Recognition of L-rhamnose mutarotase by a designed minibinder

The starting design was a helical minibinder of 84 residues, set against L-rhamnose mutarotase from Bacillales. It met the enzyme with its first, third and fourth helices and with the loop joining the latter two. All structures and outcomes here were computed rather than measured, with each change in binding taken from how a structure prediction model rated the variant's interface.

Target sequence: MNATRQTMIRTAKLQPDKVDLYQKLHDGIPDINLKHMREAGIVSLRIFREGLTLFMIVETDSALEVSDRVVARELEERWHRLTGDCFAEFWTDANEIFNFSGT

Starting binder sequence: SQLERDKERLYELYDKALEYLRRGDEEEAERYVRKFVRVLRRAIRRARREGLPPSALADLHSFYDFGGPVRLEWRIREVMREEQ

Folding the sequences together gives this model.
Amino acid sequence: MNATRQTMIRTAKLQPDKVDLYQKLHDGIPDINLKHMREAGIVSLRIFREGLTLFMIVETDSALEVSDRVVARELEERWHRLTGDCFAEFWTDANEIFNFSGT
Amino acid sequence: SQLERDKERLYELYDKALEYLRRGDEEEAERYVRKFVRVLRRAIRRARREGLPPSALADLHSFYDFGGPVRLEWRIREVMREEQ
């Protein structure tokens, strides 16, 4: 088990008239936001949608975080404002209530 | 405005938590993380009660996801879950 790895699962809900905009925003996500994610040690971030419900699965490895990374805070805030304006319910963490490992 | 004052306070608390974490003073960093979470939750509740527009709520929610060291970001999220 790698003690530096963490998985986070979050859910959110979109406003009905924002589904297409939310998708368009992610189709064109700026390179700077991707750089921020990579330097933060995010190994993968996947977002799934069923109806208006979003499911986010993030895998982070703290050993991959760039220790002297610079974050363009204003651009991160802009990204969160643009995507967050699409939500009827903002991201909340899901609790793990069952885990089976077949290894 | 109250929103602006809340945001200024949140930046201050975040930066203090980050400063203490960088100094290795994890006890003080924890105190500021918990204060940050309390202020953030109060600000969101106030913004909703006052009927502020979605953009104001998005601004406040952006404080959940950023931009500092992973140790700090994950600790903030953990505290948010404890106090829900």

On the binder's first helix, Tyr11 hydrogen-bonded to target Glu77 and Asp15 formed a salt bridge with target Arg73. The third helix lay across target His80, Arg81, Gly84 and Phe90, and the loop reached target Arg10 and Arg69. The fourth helix covered strand residues of the target, including Gln6, Met8 and Thr60. Each mutant was made from the best design so far, the incumbent, and compared with it.

The first mutant carried phenylalanine in place of Leu57, leucine in place of Phe66 and asparagine in place of Arg77. Predicted binding was reduced. Asn77 replaced a like-charge encounter with target Arg10 by a hydrogen bond, but binder Asp65 lost its salt bridge to that arginine, and Phe57 only grazed target Phe90, against which leucine had packed. These losses may have outweighed the gains, and the starting design was kept.

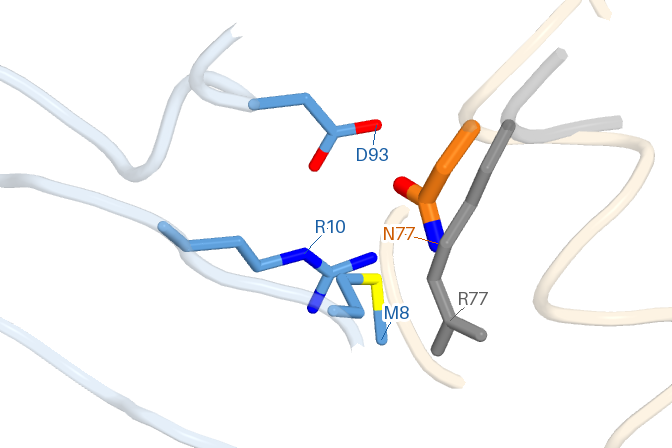
Asparagine (orange) in place of binder Arg77 (gray), with target Met8, Arg10 and Asp93 in blue. The close-ups each come from a single predicted structure, whose polar contacts are dashed; some don't hold up in repeat predictions, and the text doesn't count them.

Leucine in place of Asp59, arginine in place of Gly68 and alanine in place of Met80 were together predicted to stabilize the complex. The binder shifted, and where Asp59 had formed a salt bridge with target Arg81, leucine lay against target Glu77 and Arg81, whose methylene groups can offer a nonpolar surface. Arg68 lost glycine's backbone hydrogen bond to target Arg69, and binder position 80 had no lasting contact in either form. No substitution could be credited alone, and all three passed into the new incumbent.

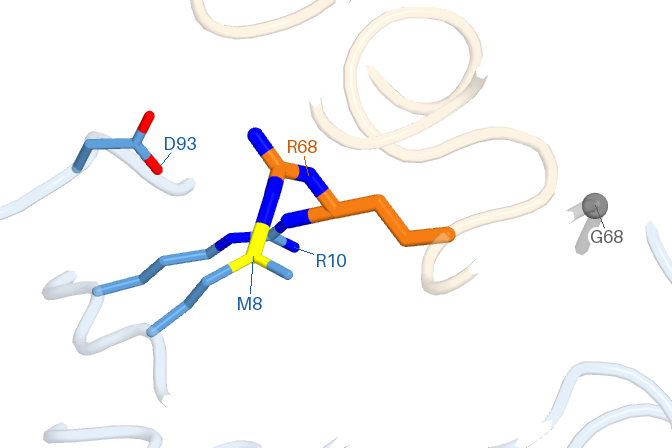
Arginine in place of binder Gly68, with the old binder laid onto the new pose and target Met8, Arg10 and Asp93 drawn.

With serine in place of Arg68, predicted binding was essentially unchanged. Arginine had only brushed target Ala40, whereas serine hydrogen-bonded to target Arg69. Such a bond may gain little when it competes with water. The incumbent kept its arginine.

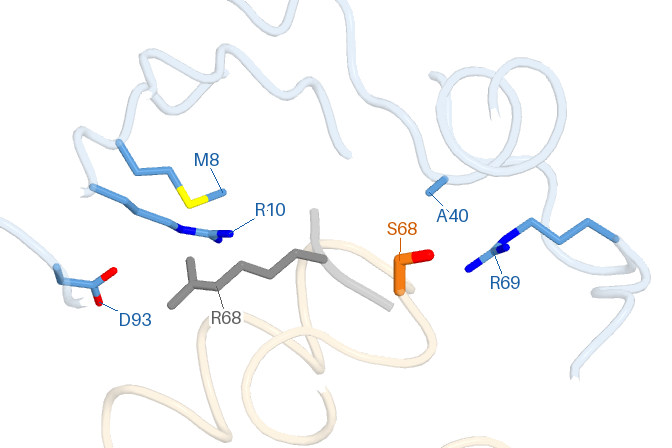
Serine in place of binder Arg68, shown with target residues including Ala40 and Arg69.

Leucine in place of Asp65, lysine in place of Arg68 and arginine in place of Pro69 brought a large predicted loss. The mutant could not be placed reliably on the target, so its contacts offered no explanation. Removing the salt bridge from binder Asp65 to target Arg10, or the proline's restraint on the loop, may have contributed. None of the three was retained.

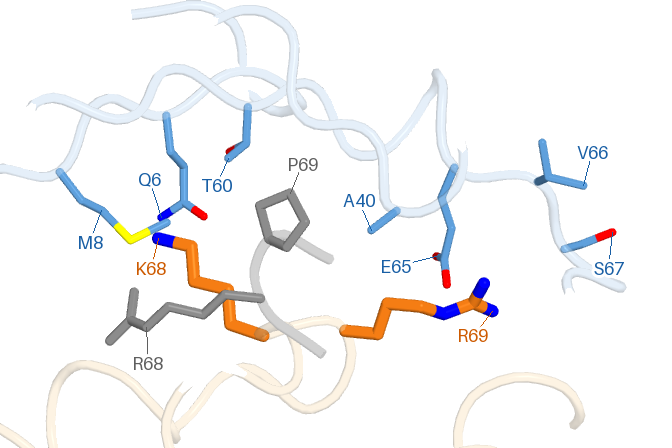
Arginine in place of binder Pro69 and lysine in place of Arg68, laid onto the earlier design's pose, with target Ala40, Glu65, Val66 and Ser67.

Glycine in place of Ala58 increased predicted affinity. On the third helix, alanine had rested against target Gly84 and Phe90, while glycine only skimmed these and target His80. Binder Pro54, a turn away, now settled against target Asp85. Glycine usually costs a helix some stability, but losing the methyl group perhaps let this one seat better. The mutant became the incumbent.

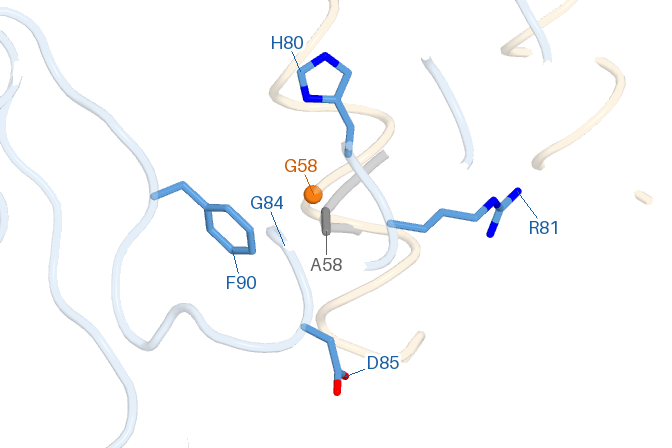
Glycine in place of binder Ala58, with target His80, Arg81, Gly84, Asp85 and Phe90.

A mutant with serine in place of His61 and glycine in place of Arg77 ranked far worse. Histidine had lain against target Phe90 and arginine had formed a salt bridge with target Asp93, and neither replacement held a contact. The third helix also lost some packing against target Arg81 and Asp85. The small residues probably left too much of the surface uncovered, and the incumbent stood.

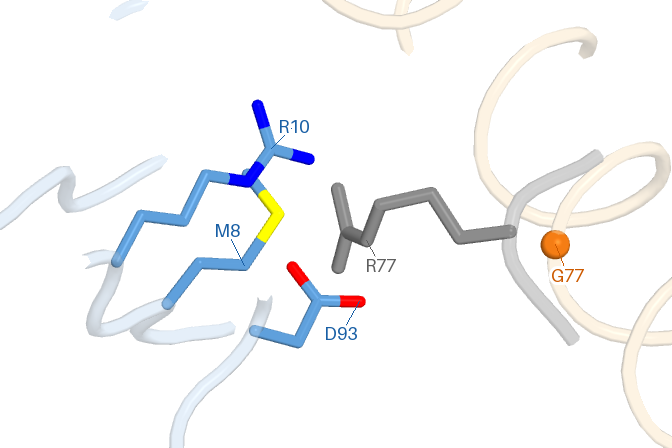
Glycine in place of binder Arg77, with target Met8, Arg10 and Asp93.

Asparagine in place of Ser55 and threonine in place of Phe66 were predicted to destabilize the complex greatly. Asn55 kept the contact with target Arg81 and added a backbone hydrogen bond to target Asp85. Phe66, however, had nestled among target Met56, His80 and Trp91, and the small, polar threonine made only glancing contacts. Lost nonpolar packing seemed the likelier cause, although the two substitutions were not separated. Both were dropped.

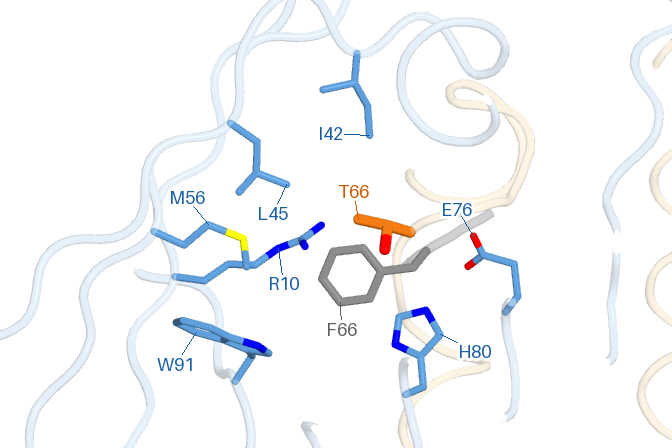
Threonine in place of binder Phe66, with target Ile42, Met56, Glu76, His80 and Trp91.

The next mutant had leucine in place of Tyr64, proline in place of Phe66 and tyrosine in place of Arg77, and its predicted affinity decreased sharply. Pro66 lay against target Met8 and Arg10, away from the site phenylalanine had filled. Tyr77 exchanged the salt bridge with target Asp93 for a hydrogen bond, and Leu64 just reached target Arg10, where tyrosine had held no contact. The contacts did not single out a cause, and the incumbent remained.

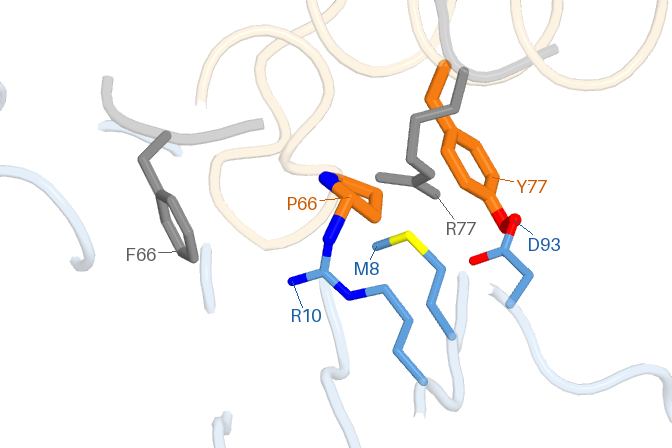
Proline in place of binder Phe66 and tyrosine in place of Arg77, with the old binder laid onto the new pose and target Met8, Arg10 and Asp93 drawn.

Glutamate in place of Leu57, alanine in place of Gly58 and serine in place of Leu59 greatly reduced predicted binding. Ala58 regained its contact with target Phe90, but Glu57 no longer touched that ring, and Ser59 let go of target Glu77 and Arg81. Binder Lys7 also lost a salt bridge to target Glu77. The result suggested that polar residues could not do the leucines' work, though the return of alanine may have added to the cost. The mutant was set aside.

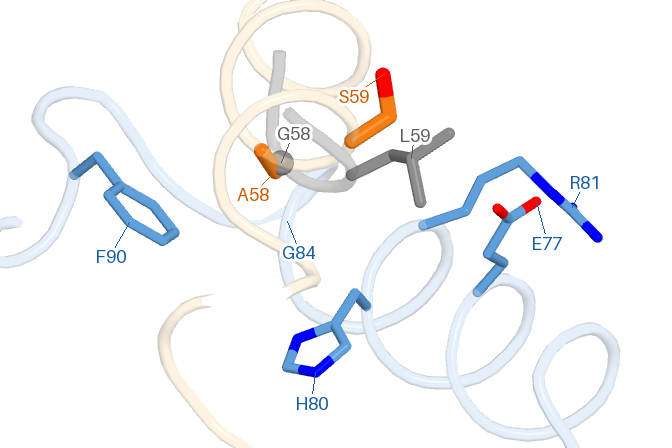
Alanine in place of binder Gly58 and serine in place of Leu59, with target Glu77, His80, Arg81, Gly84 and Phe90.

With leucine in place of Ser62 and glutamate in place of Asp65, the design ranked much worse. Leucine met target His80 as serine had, while the glutamate gave up the salt bridge with target Arg10 to hydrogen-bond with target His80 and Trp91. The binder moved, and its Lys7, Pro54 and Ser55 all lost packing. Extra bulk beside target His80 may have displaced it. Neither substitution was kept.

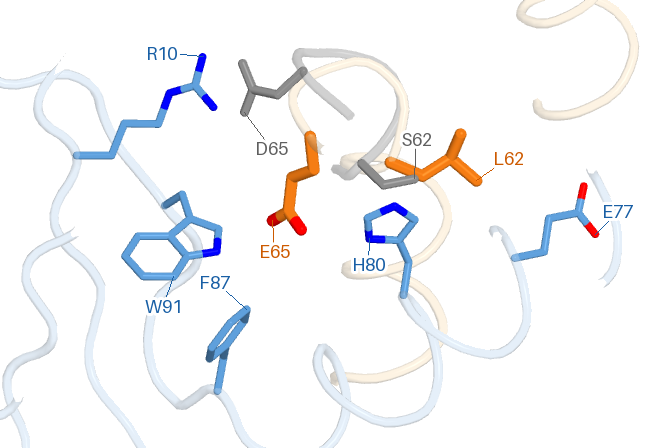
Glutamate in place of binder Asp65 and leucine in place of Ser62, with target Arg10, His80 and Trp91.

Proline in place of Phe66, paired with phenylalanine in place of Glu73, gave a predicted gain. This time the proline lay against the nonpolar Ile42 and Val58 of the target. Phe73 traded a salt bridge with target Arg10 for packing against target Met8 and Arg10, both good partners for an aromatic ring. Backbone hydrogen bonds also formed from binder Tyr64 to target Arg10 and from binder Val70 to target Glu65. Since Pro66 had earlier accompanied a large predicted loss, its value seemed to depend on its neighbours. The pair entered the incumbent.

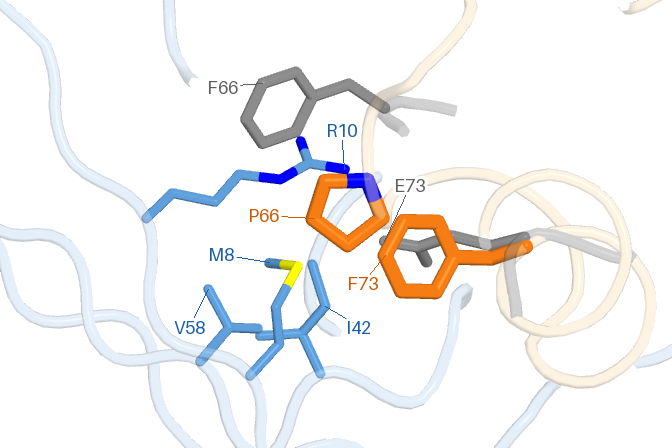
Proline in place of binder Phe66 and phenylalanine in place of Glu73, with the old binder laid onto the new pose and target Met8, Arg10, Ile42 and Val58 drawn.

Arginine in place of Glu4 and histidine in place of Asp65 left predicted affinity about where it was. Arg4 lost a faint contact with target Arg81, and His65 leaned on target His80, to which aspartate had by then been hydrogen-bonded. One modest interaction apparently stood in for another, and the incumbent was unaltered.

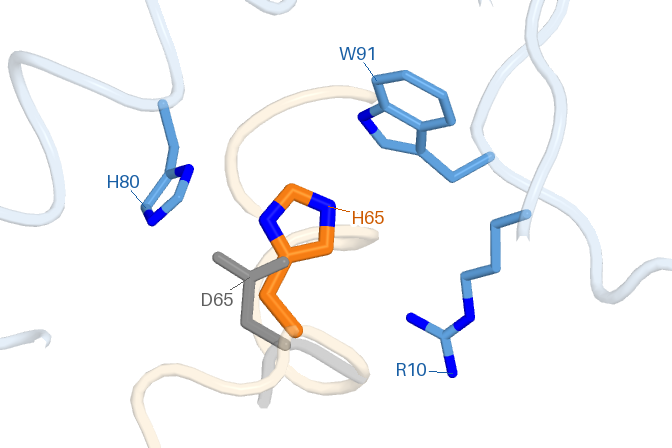
Histidine in place of binder Asp65, with target Arg10, His80 and Trp91.

Glutamate in place of Asp65, serine in place of Pro69 and tyrosine in place of Arg77 improved predicted binding. The new glutamate lost the hydrogen bond to target His80 and made only light contacts. Ser69 hydrogen-bonded to target Glu65, which proline had merely rested on, and Tyr77 stayed against target Asp93, giving up a salt bridge but also removing a positive charge near target Arg10. Binder Arg68, Val70 and Arg71 gained contacts with target Arg69, Ala40 and Ser62, respectively. A better-seated loop and less repulsion may both have helped, and the three substitutions went forward together.

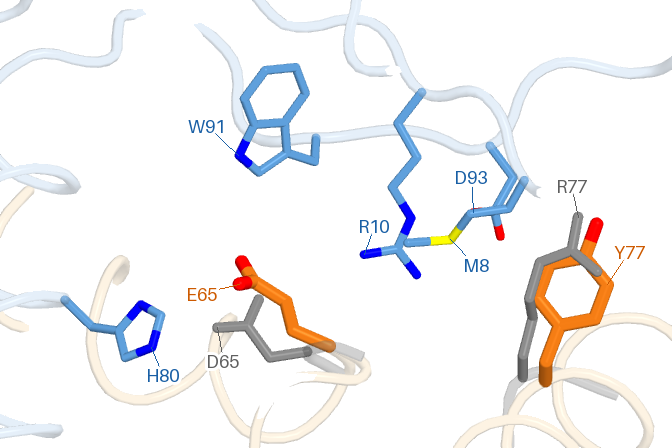
Tyrosine in place of binder Arg77 and glutamate in place of Asp65, with target Met8, Arg10, His80, Trp91 and Asp93.

Serine in place of Pro54, phenylalanine in place of His61 and tryptophan in place of Phe73 were predicted to destabilize the complex. Ser54 replaced packing against target Asp85 with a hydrogen bond, Phe61 stayed on target Phe90, and Trp73 added target Thr60 to the old ring's partners. Binder Pro66 lost contact with target Met8, and binder Arg68 came near the like charge of target Arg73. These indirect changes may have been the cost, and the incumbent held.

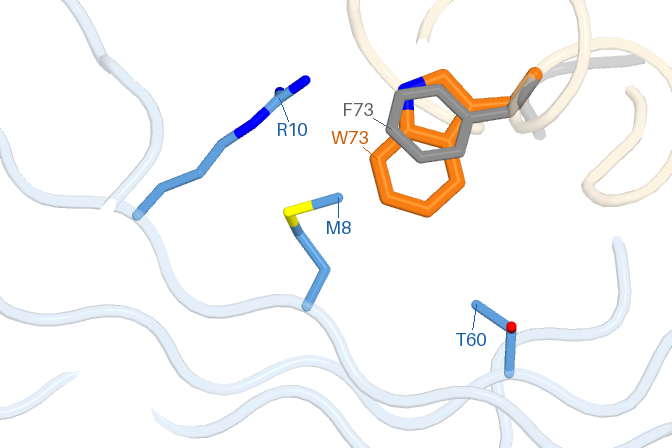
Tryptophan in place of binder Phe73, with target Met8, Arg10 and Thr60.

A mutant bearing phenylalanine in place of Lys7, aspartate in place of Pro54 and alanine in place of Ser69 showed a large predicted loss. The salt bridge to target Glu77 and the serine's hydrogen bond to target Glu65 both vanished, and Asp54 bonded to target Gln15 instead of resting on target Asp85. Each substitution plausibly made a poorer partner for an acidic target residue, and none was adopted.

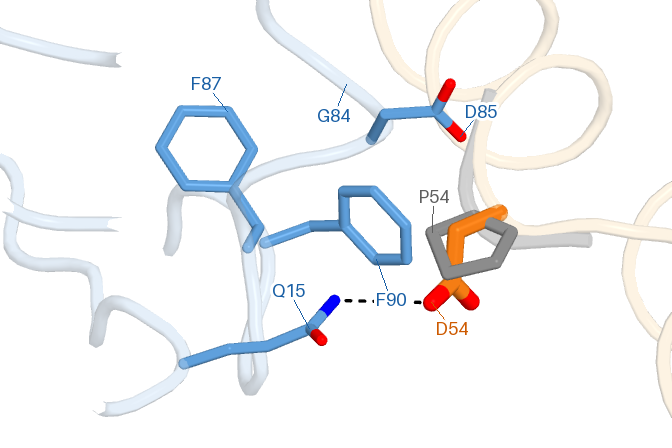
Aspartate in place of binder Pro54, with target Gln15, Gly84, Asp85, Phe87 and Phe90.

Lysine in place of Arg68 ranked about level with the incumbent. It preserved the backbone hydrogen bond to target Arg69 and added a salt bridge with target Glu76. As with serine earlier, an extra polar contact from this position seemed to count for little, and arginine stayed.

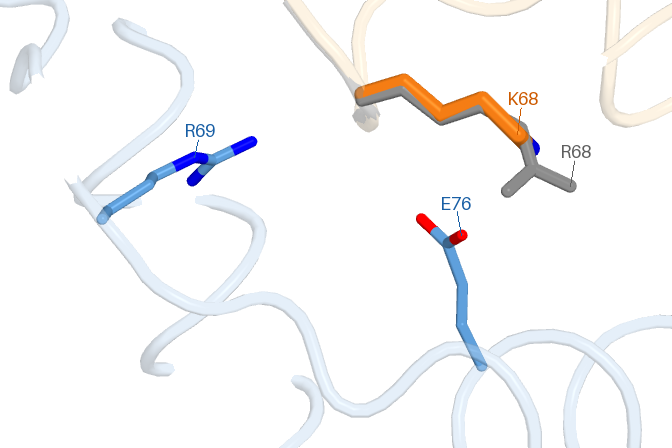
Lysine in place of binder Arg68, with target Arg69 and Glu76.

With arginine in place of Lys7, glutamine in place of Tyr11 and asparagine in place of Gly58, predicted affinity decreased steeply. Arg7 maintained the salt bridge to target Glu77, but Gln11 lost tyrosine's packing and hydrogen bond there. Asn58 bonded to the backbone of target His80 and pressed on target Gly84 and Phe87, while binder Pro54 came away from target Asp85, as it had with Ala58. Either the missing ring or the added bulk could have been responsible. The incumbent was retained.

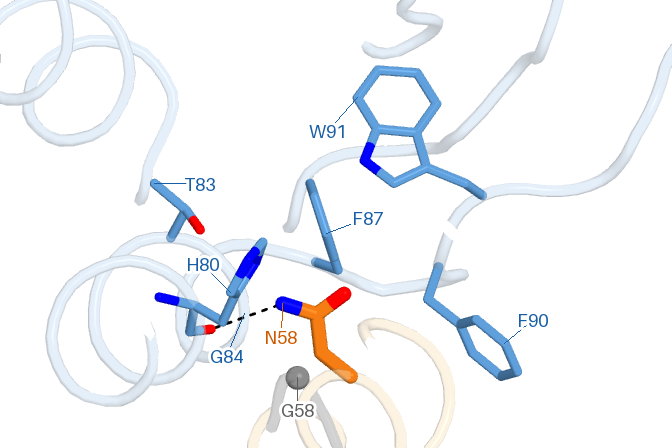
Asparagine in place of binder Gly58, with target His80, Gly84, Phe87 and Phe90.

The best design overall thus carried the new residues Gly58, Leu59, Glu65, Pro66, Arg68, Ser69, Phe73, Tyr77 and Ala80. It ranked far better than the starting design, and its interface was predicted with confidence.

Final binder sequence: SQLERDKERLYELYDKALEYLRRGDEEEAERYVRKFVRVLRRAIRRARREGLPPSALGLLHSFYEPGRSVRLFWRIYEVAREEQ

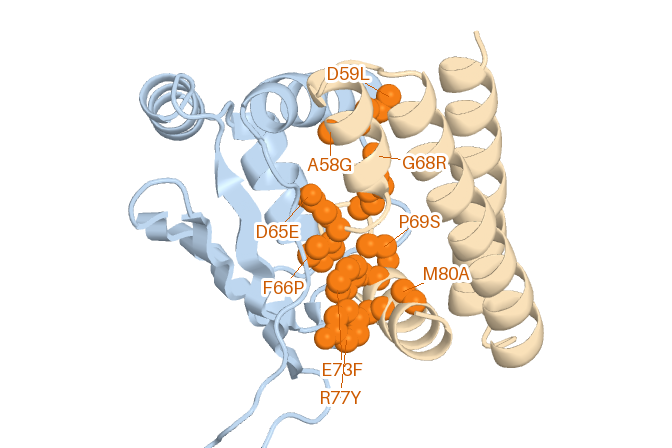
The whole final complex, with the target in pale blue, the binder in pale orange and the side chains that differ from the start as orange spheres.

Along the target's helical surface, the predictions favored complementary partners on the binder's first helix: Lys7 and Tyr11 for target Glu77, and Asp15 for target Arg73. On the third helix they favored a close fit, with Pro54 against target Asp85, Leu57 and His61 against target Phe90, Leu59 across target Glu77 and Arg81, and a small Ser62 beside target His80. Glycine at binder position 58 was the only predicted gain traced to a single substitution. The other preferences were inferred from combined substitutions or from contacts that persisted.

Over the target's strands, the predictions favored aromatic rings, with binder Phe73 on target Met8 and Arg10 and binder Tyr77 on target Asp93, alongside the unchanged Tyr64, Val70 and Trp74. In the binder's loop they favored a nonpolar residue at position 66, with proline succeeding in the company of Phe73, and a small hydrogen-bond donor at position 69 for target Glu65. Binder position 68 accepted serine, lysine or arginine about equally. The predictions went against mutants that added bulk at binder positions 58 or 62, made the third helix's contacting leucines polar, or removed the partners of target Glu77 and Phe90, even when new hydrogen bonds appeared elsewhere.